User: The target is a type I restriction modification DNA specificity domain-containing protein from Bacillota.

Target sequence: MKMIKLCDLASYINGYAFKPEDRGDVGLPIIRIQDLTGNAHDLGFYNGEYPPKIEINNGDVLISWSASLGVYVWNRGKALLNQHIFKVVFDKEHIDKNYFVYALMCKLSEMKTKNSWCNYETYYKKRL

Starting minibinder: EKRNYKLTVDLPGGLTAPVDVDVDRTRESDGGIHFAFSVKYNGKSMDFSFTNYDDDDDYPFDFDDDDNLIEKAVKKNQLFIAFLVYLMI

Co-folded model of the target and the binder:
């Protein structure tokens, strides 16, 4: 068995930055962090052109960030991925999805036991 | 507008990871403010981005002070930055 870093096992696809006016009553559902966490209001729908990479289908692995850091396996049909969520695409190594999800959840659990993860040492300010 | 941050991410066993984070903030023609992050560690890089719009209820983000928008975005995403570093170690 190879020891391969998680960043090298898959591609991580950024969700799409849907505008407020993109959300309507017709088309494919737009999936947001709140739709994953179970705090959902009504779903928004999108009936326009979109990059194929943001399409999600049953079995896709999703990683939310920003408001809530979590790992999910999608199971509610074809939908479109909103920003602040990664879609994980297994286009590199042959791996067991369940093992990958388990490994991610272990990493998340370890991280959530701490109050602080980063310290600023320096930064560079650059203006337009 | 671009900034570079040098962060130290804490690792198990009392070790640390020196991490470079590049952030590029641009205003899009539709009025949105786009942030693009590149998190770099040990020759590897992972990228993420998002765009905020004024009346977006999906993820309220406090941008009352334009002078500190990039710093606010970095602080708000520190956990995710650390998570990405964990994927690279």
């Amino acid at each position: 068995m190879k020891m391969i870093k998680l960043c090298d096992l898959a591609s991580y696809i950024n969700g799409y930055a849907f505008k407020p006016e993109d959300r309507g009553d017709v088309g494919l559902p737009i999936i947001r962090i709140q739709d994953l966490t179970g705090n959902a209001h009504d779903l928004g729908f999108y009936n326009g052109e979109y990059p194929p990479k943001i399409e999600i289908n049953n079995g896709d692995v999703l990683i939310s960030w920003s408001a809530s850091l979590g790992v999910y396996v999608w199971n509610r049909g074809k939908a479109l991925l909103n920003q602040h969520i990664f879609k994980v695409v297994f286009d590199k190594e042959h791996i067991d999805k369940n093992y990958f999800v388990y490994a991610l959840m272990c990493k998340l659990s370890e991280m959530k036991t701490k109050n602080s993860w980063c310290n600023y040492e320096t930064y560079y300010k650059k203006r337009l | 507008e671009k900034r570079n941050y040098k962060l130290t991410v804490d690792l198990p066993g009392g070790l640390t990871a020196p991490v470079d984070v590049d952030v590029d903030r641009t205003r899009e023609s539709d009025g949105g403010i786009h942030f693009a992050f590149s998190v770099k560690y040990n020759g590897k890089s992972m990228d993420f981005s998002f765009t905020n719009y004024d009346d977006d209820d999906d993820y309220p983000f406090d941008f009352d002070d334009d002078d500190n928008l990039i710093e606010k975005a970095v602080k708000k995403n520190q956990l995710f930055i650390a998570f990405l570093v964990y994927l690279m170690i």

Advisor: Every structure and effect here comes from comparing computed predictions of the interface, not from measurement.

User: Binder Ile70, in the helix, has no stable target contact. Which direction does affinity move with Ile70 to Thr?

Advisor: Nowhere; predicted affinity stays about level. Thr70 also makes no lasting contact, which probably explains the indifference. The starting design remains the running best.

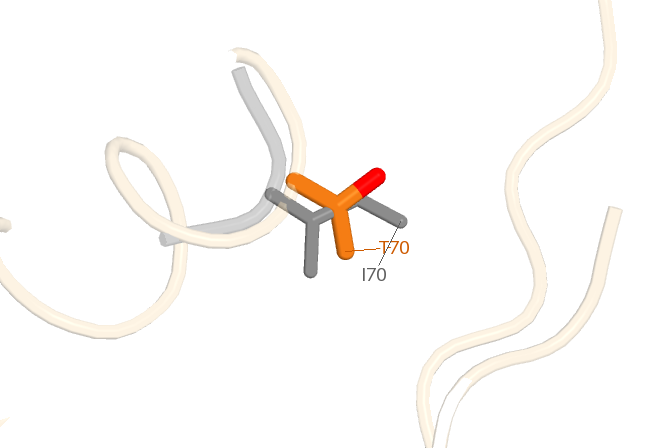
Ile70 to Thr, with the old side chain gray and the new one orange; target residues, otherwise blue, are too distant to appear. The close-ups each come from a single predicted structure, whose polar contacts are dashed; a bond that most other predictions lack is treated as absent in the text.

User: Binder Asp47 in strand 4 grazes target Phe86, and Lys75 in the helix rests on target Tyr120. Gain, loss or no change from Asp47 to Gly plus Lys75 to Glu?

Advisor: Essentially no predicted change, so neither is kept. Gly47 still grazes the target, while Glu75 lets go of Tyr120, suggesting that this contact is dispensable.

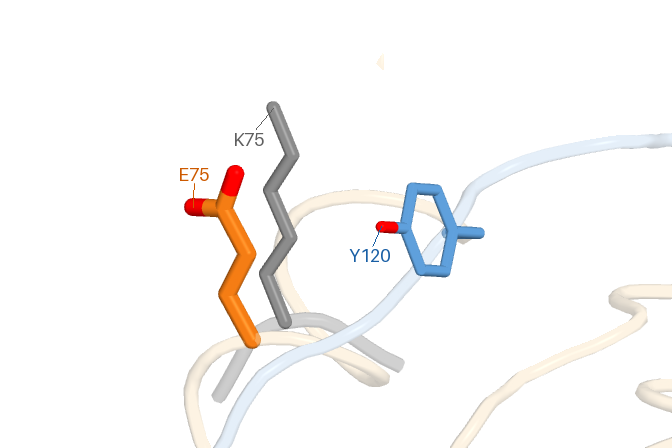
Lys75 to Glu, with target Tyr120.

User: Binder Asn4, in strand 1, shares a backbone hydrogen bond with target Tyr124. Does Asn4 to Ser improve binding, or is it a liability?

Advisor: Neither; it's predicted to be neutral and is set aside. Ser4 loses that bond, apparently at little cost, and only brushes target Lys125 and Arg127.

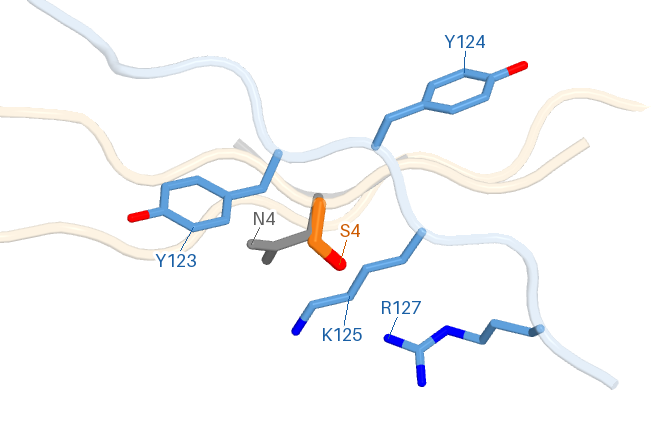
Asn4 to Ser, with target Tyr123, Tyr124, Lys125 and Arg127.

User: Binder Phe48, in strand 4, lies against target Trp65 and Phe86. Which way does affinity move with Phe48 to Asn?

Advisor: Downward in the prediction, so Phe48 stays. Asn48 touches the same residues, but a small polar amide is probably a poor partner for two hydrophobic rings.

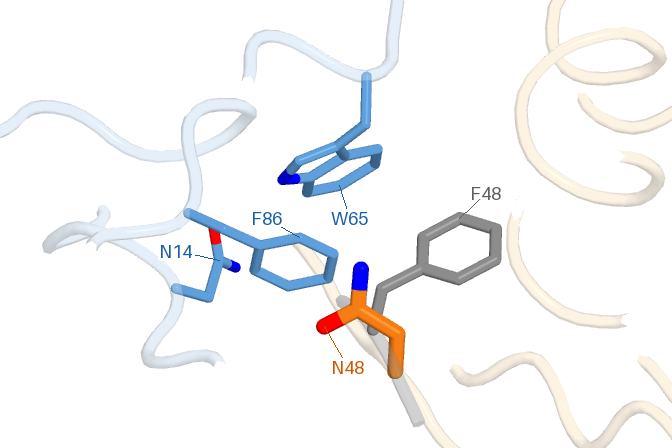
Phe48 to Asn, with target Asn14, Trp65 and Phe86.

User: Binder Tyr53, in a loop, leans on target Lys19 and Pro20. Gain, loss or no change from Tyr53 to Trp?

Advisor: A predicted gain, making this mutant the running best. Trp53 keeps both contacts and adds target Ala17 and Phe18. Its larger ring system likely buries more of that target loop.

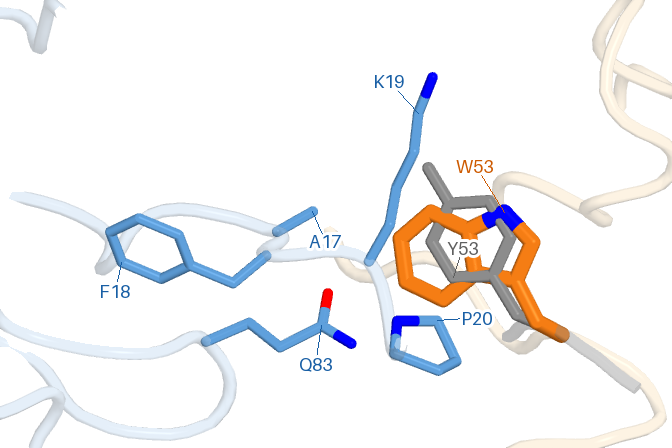
Tyr53 to Trp, with target Ala17, Phe18, Lys19 and Pro20.

User: Binder Lys6 in strand 1 skims target Tyr123, while Leu79 in the helix meets target Leu69, Met111 and Trp117. Does Lys6 to Asn plus Leu79 to Glu improve binding, or is it a liability?

Advisor: It improves predicted binding, and both mutations join the running best. Asn6 has no stable contact. Glu79 still touches Leu69 and Trp117 and forms a salt bridge with target Lys112, while binder Tyr86 gains hydrogen bonds to target Lys107 and Glu110. These polar links may help, but neither mutation can be credited alone.

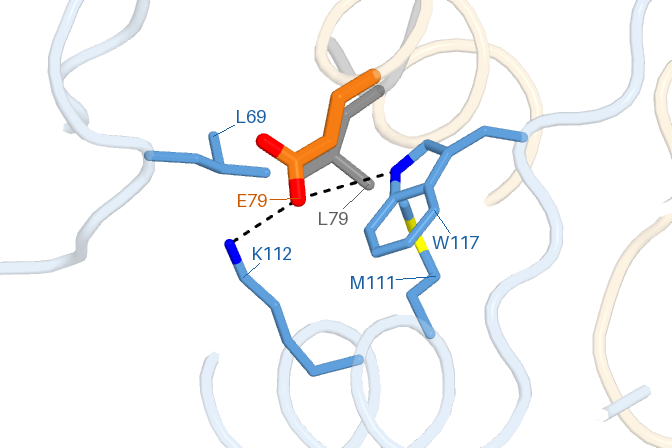
Leu79 to Glu, with target Leu69, Met111, Lys112 and Trp117.

User: Binder Leu87, in the helix, nestles against target Leu6 and Tyr12, with backbone hydrogen bonds to Leu6 and Cys7. Where does affinity go with Leu87 to Tyr?

Advisor: Downward, as modelled, so Leu87 stays. Tyr87 retains Leu6 but loses Tyr12 and the Cys7 bond, touching target Lys107 and Met111 instead. The ring seems too bulky for leucine's niche.

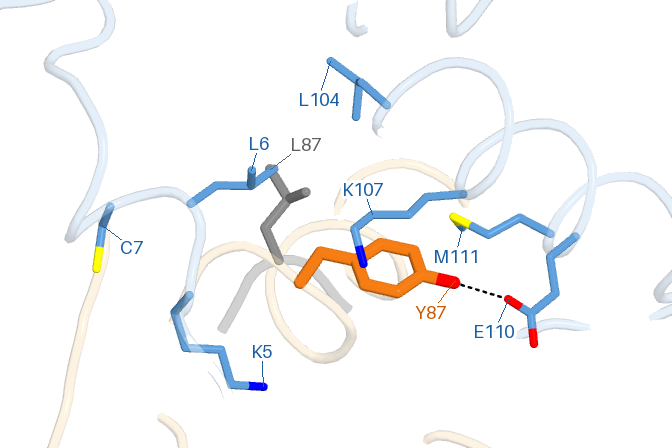
Leu87 to Tyr, with target Leu6, Cys7, Lys107 and Met111.

User: Binder Leu84, also helical, only brushes target Phe86. Gain, loss or no change from Leu84 to Glu?

Advisor: A large predicted loss, and the mutant is dropped. Glu84 finds no steady partner, the binder shifts, and its Lys44 loses a salt bridge to target Asp8. Direct contacts explain little here; perhaps leucine helps seat the helix within the binder.

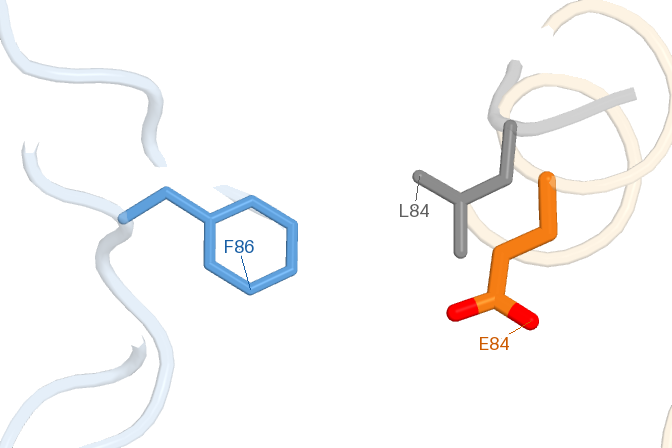
Leu84 to Glu, with target Phe86.

User: In the binder's helix, Phe83 sits among target Ile63, Leu69, Leu108 and Met111. Binder Tyr86 touches target Lys107 and Met111 and hydrogen-bonds to Lys107 and Glu110. Does Phe83 to Ala plus Tyr86 to Phe improve binding, or is it a liability?

Advisor: It's a major predicted liability, so neither is kept. Ala83 reaches only Leu69 and Met111, and the binder's new Phe86 keeps its packing without the hydrogen bonds. Emptying the hydrophobic pocket is a plausible cause, though the two effects aren't separated.

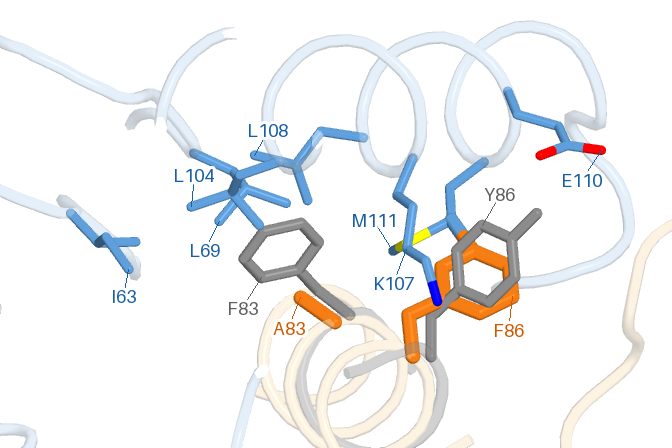
Phe83 to Ala and Tyr86 to Phe, with target Ile63, Leu69, Lys107, Leu108, Glu110 and Met111.

User: Binder Phe48 still lies on target Trp65 and Phe86, and binder Tyr86 beside target Lys107, Glu110 and Met111. Which direction does affinity move with Phe48 to Met plus Tyr86 to Glu?

Advisor: Nowhere much in the prediction, so the running best stands. Met48 covers the same rings, suggesting that another sizeable hydrophobic side chain can serve. Glu86 gains a salt bridge to Lys107, possibly offset by repulsion from Glu110. The mutations could also mask each other.

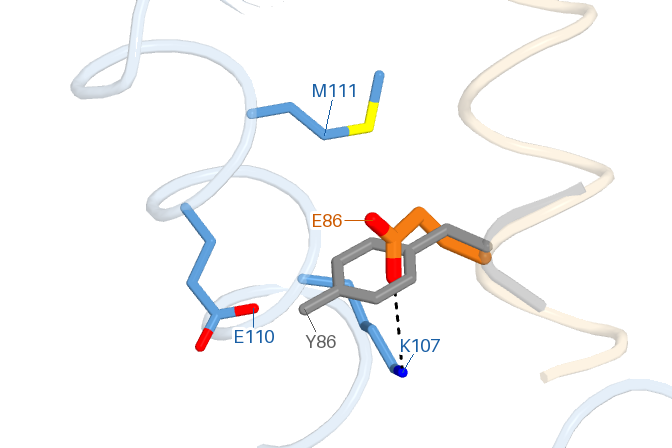
Tyr86 to Glu, with target Lys107, Glu110 and Met111.

User: Binder Ser49 in strand 4 has a backbone hydrogen bond with target Asn14. Binder Asp58, in a loop, forms salt bridges with target Arg23 and Arg32 and a hydrogen bond with Gln34. Gain, loss or no change from Ser49 to Glu plus Asp58 to Trp?

Advisor: A large predicted loss, and both are discarded. The mutant can't be placed reliably, so its contacts are unknown. Tryptophan can't replace those salt bridges, and glutamate may crowd the strand; either could be responsible.

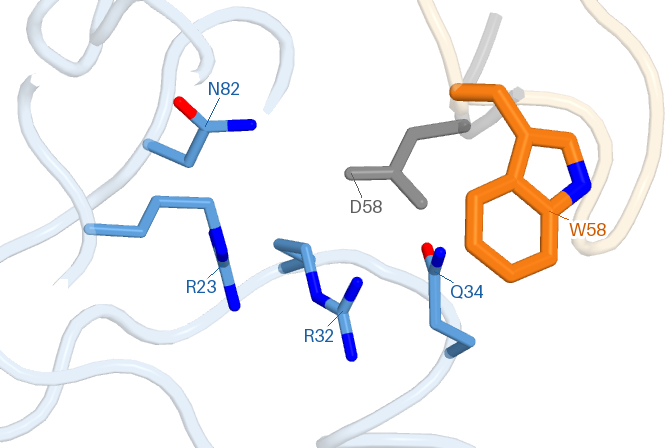
Asp58 to Trp, with target Arg23, Arg32, Gln34 and Asn82.

User: Binder Asp57, in the same loop, has no lasting target contact. Does Asp57 to Glu improve binding, or is it a liability?

Advisor: It improves computed binding and enters the running best. Glu57 has no stable partner either, so the contacts don't explain the gain.

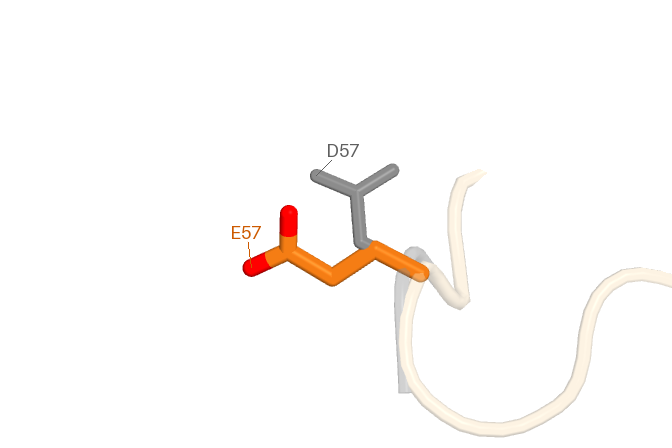
Asp57 to Glu, with no target residue near enough to draw.

User: Back at binder Phe48, against target Trp65 and Phe86, which way does affinity move with Phe48 to His?

Advisor: Downward, by prediction, so Phe48 remains. His48 touches both rings but is more polar. Taken with asparagine and methionine, this suggests that hydrophobicity matters more here than having a ring.

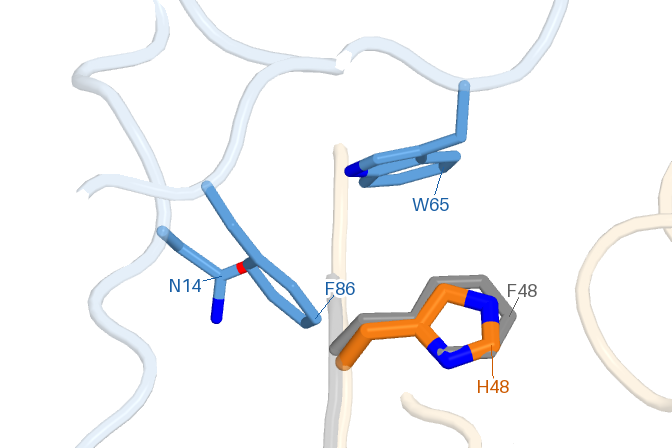
Phe48 to His, with target Asn14, Trp65 and Phe86.

User: Binder Met88, at the helix's end, rests on target Cys7. Gain, loss or no change from Met88 to Glu?

Advisor: A large modelled loss, so Met88 stays. Glu88 makes a salt bridge and a backbone hydrogen bond with target Lys5, but the binder moves, and its Lys44 and Met46 also leave Cys7. The charge pair apparently can't repay the lost packing.

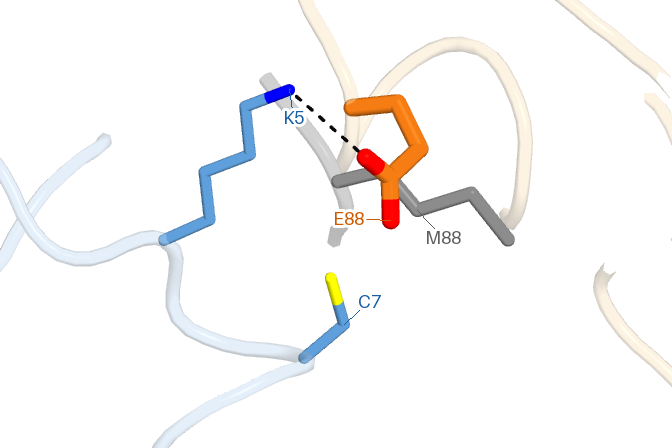
Met88 to Glu, with target Lys5 and Cys7.

User: Binder Tyr86 now lies against target Lys107, Glu110 and Met111, with a backbone hydrogen bond to Lys107. Does Tyr86 to Arg improve binding, or is it a liability?

Advisor: It's a severe predicted liability and isn't kept. No trustworthy binding arrangement emerges, so any reason is tentative. Repulsion from Lys107 would fit the apparent tolerance of glutamate here.

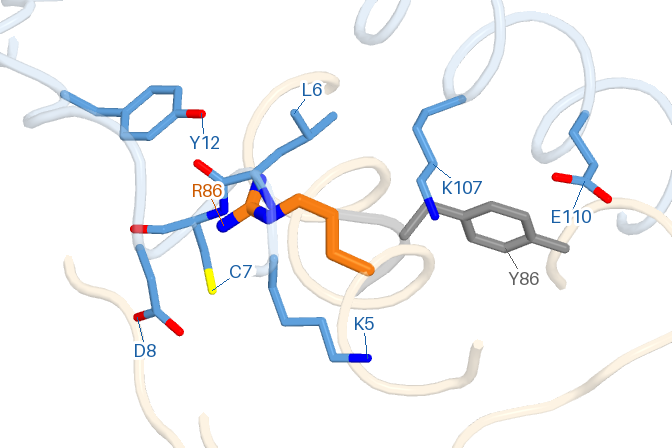
Tyr86 to Arg, overlaid on the earlier design's pose, with target residues including Leu6, Lys107 and Glu110.

User: Binder Met46 in strand 4 contacts target Cys7 and Tyr12, while Lys72 in the helix has no steady target partner. Where does affinity go with Met46 to Lys plus Lys72 to Pro?

Advisor: Sharply downward in the prediction, so neither is carried forward. Neither new residue holds the target, the binder shifts, and its Lys44 loses target Lys5, Cys7 and Asp8. Lysine may suit the hydrophobic patch poorly, proline may distort the helix, or both.

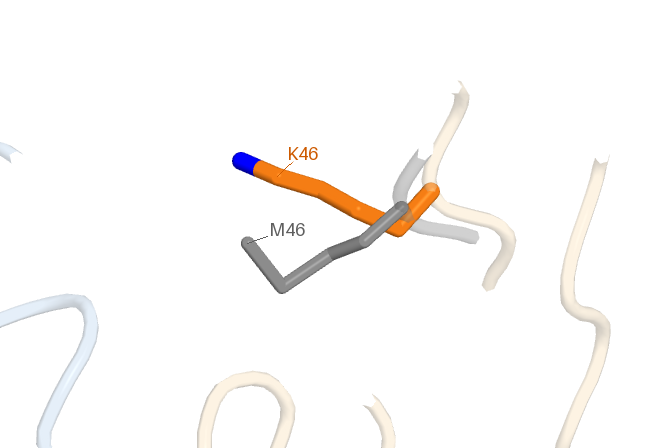
Met46 to Lys, with the old binder overlaid on the new pose and no target residue close enough to show.

User: Which design is best overall, and what does this target want from a binder?

Advisor: The best combines Lys6 to Asn, Tyr53 to Trp, Asp57 to Glu and Leu79 to Glu. It is predicted to bind far better than the start, with a confidently modelled interface.

Final sequence: EKRNYNLTVDLPGGLTAPVDVDVDRTRESDGGIHFAFSVKYNGKSMDFSFTNWDDDEDYPFDFDDDDNLIEKAVKKNQEFIAFLVYLMI

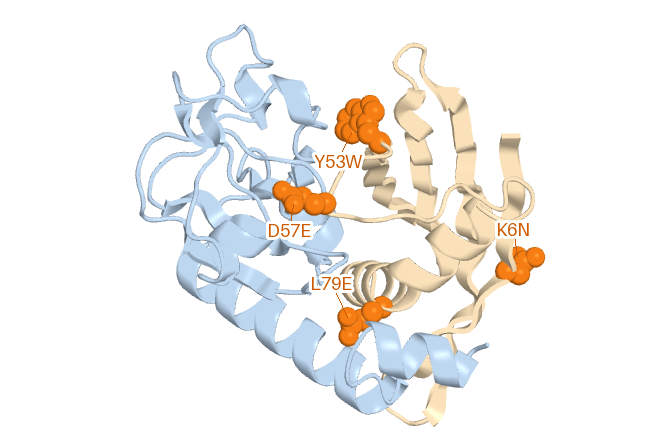
The final complex, with the target pale blue, the binder pale orange and the mutated side chains as orange spheres.

The predictions favor a hydrophobic centre built from the binder's strand 4 and helix. Position 48 wants a sizeable nonpolar side chain against target Trp65 and Phe86. Leucine suits position 87 beside target Leu6 and Tyr12, and methionine suits 88 on target Cys7. Paired mutations also support keeping binder Met46 and the pocket-filling Phe83.

Around that centre, they favor a broad aromatic at binder position 53, over target Ala17 to Pro20. Less certainly, they favor a small residue at 49, an acid at 58 facing the target's arginines, and tyrosine or perhaps glutamate at 86. Binder Glu79 is supported only alongside Asn6, and its salt bridge is absent from the final model; Glu57 helps without an evident contact.

The predictions disfavor polar residues at 48, arginine at 86, tyrosine at 87, and glutamate at 84 or 88, even where it offers a new salt bridge.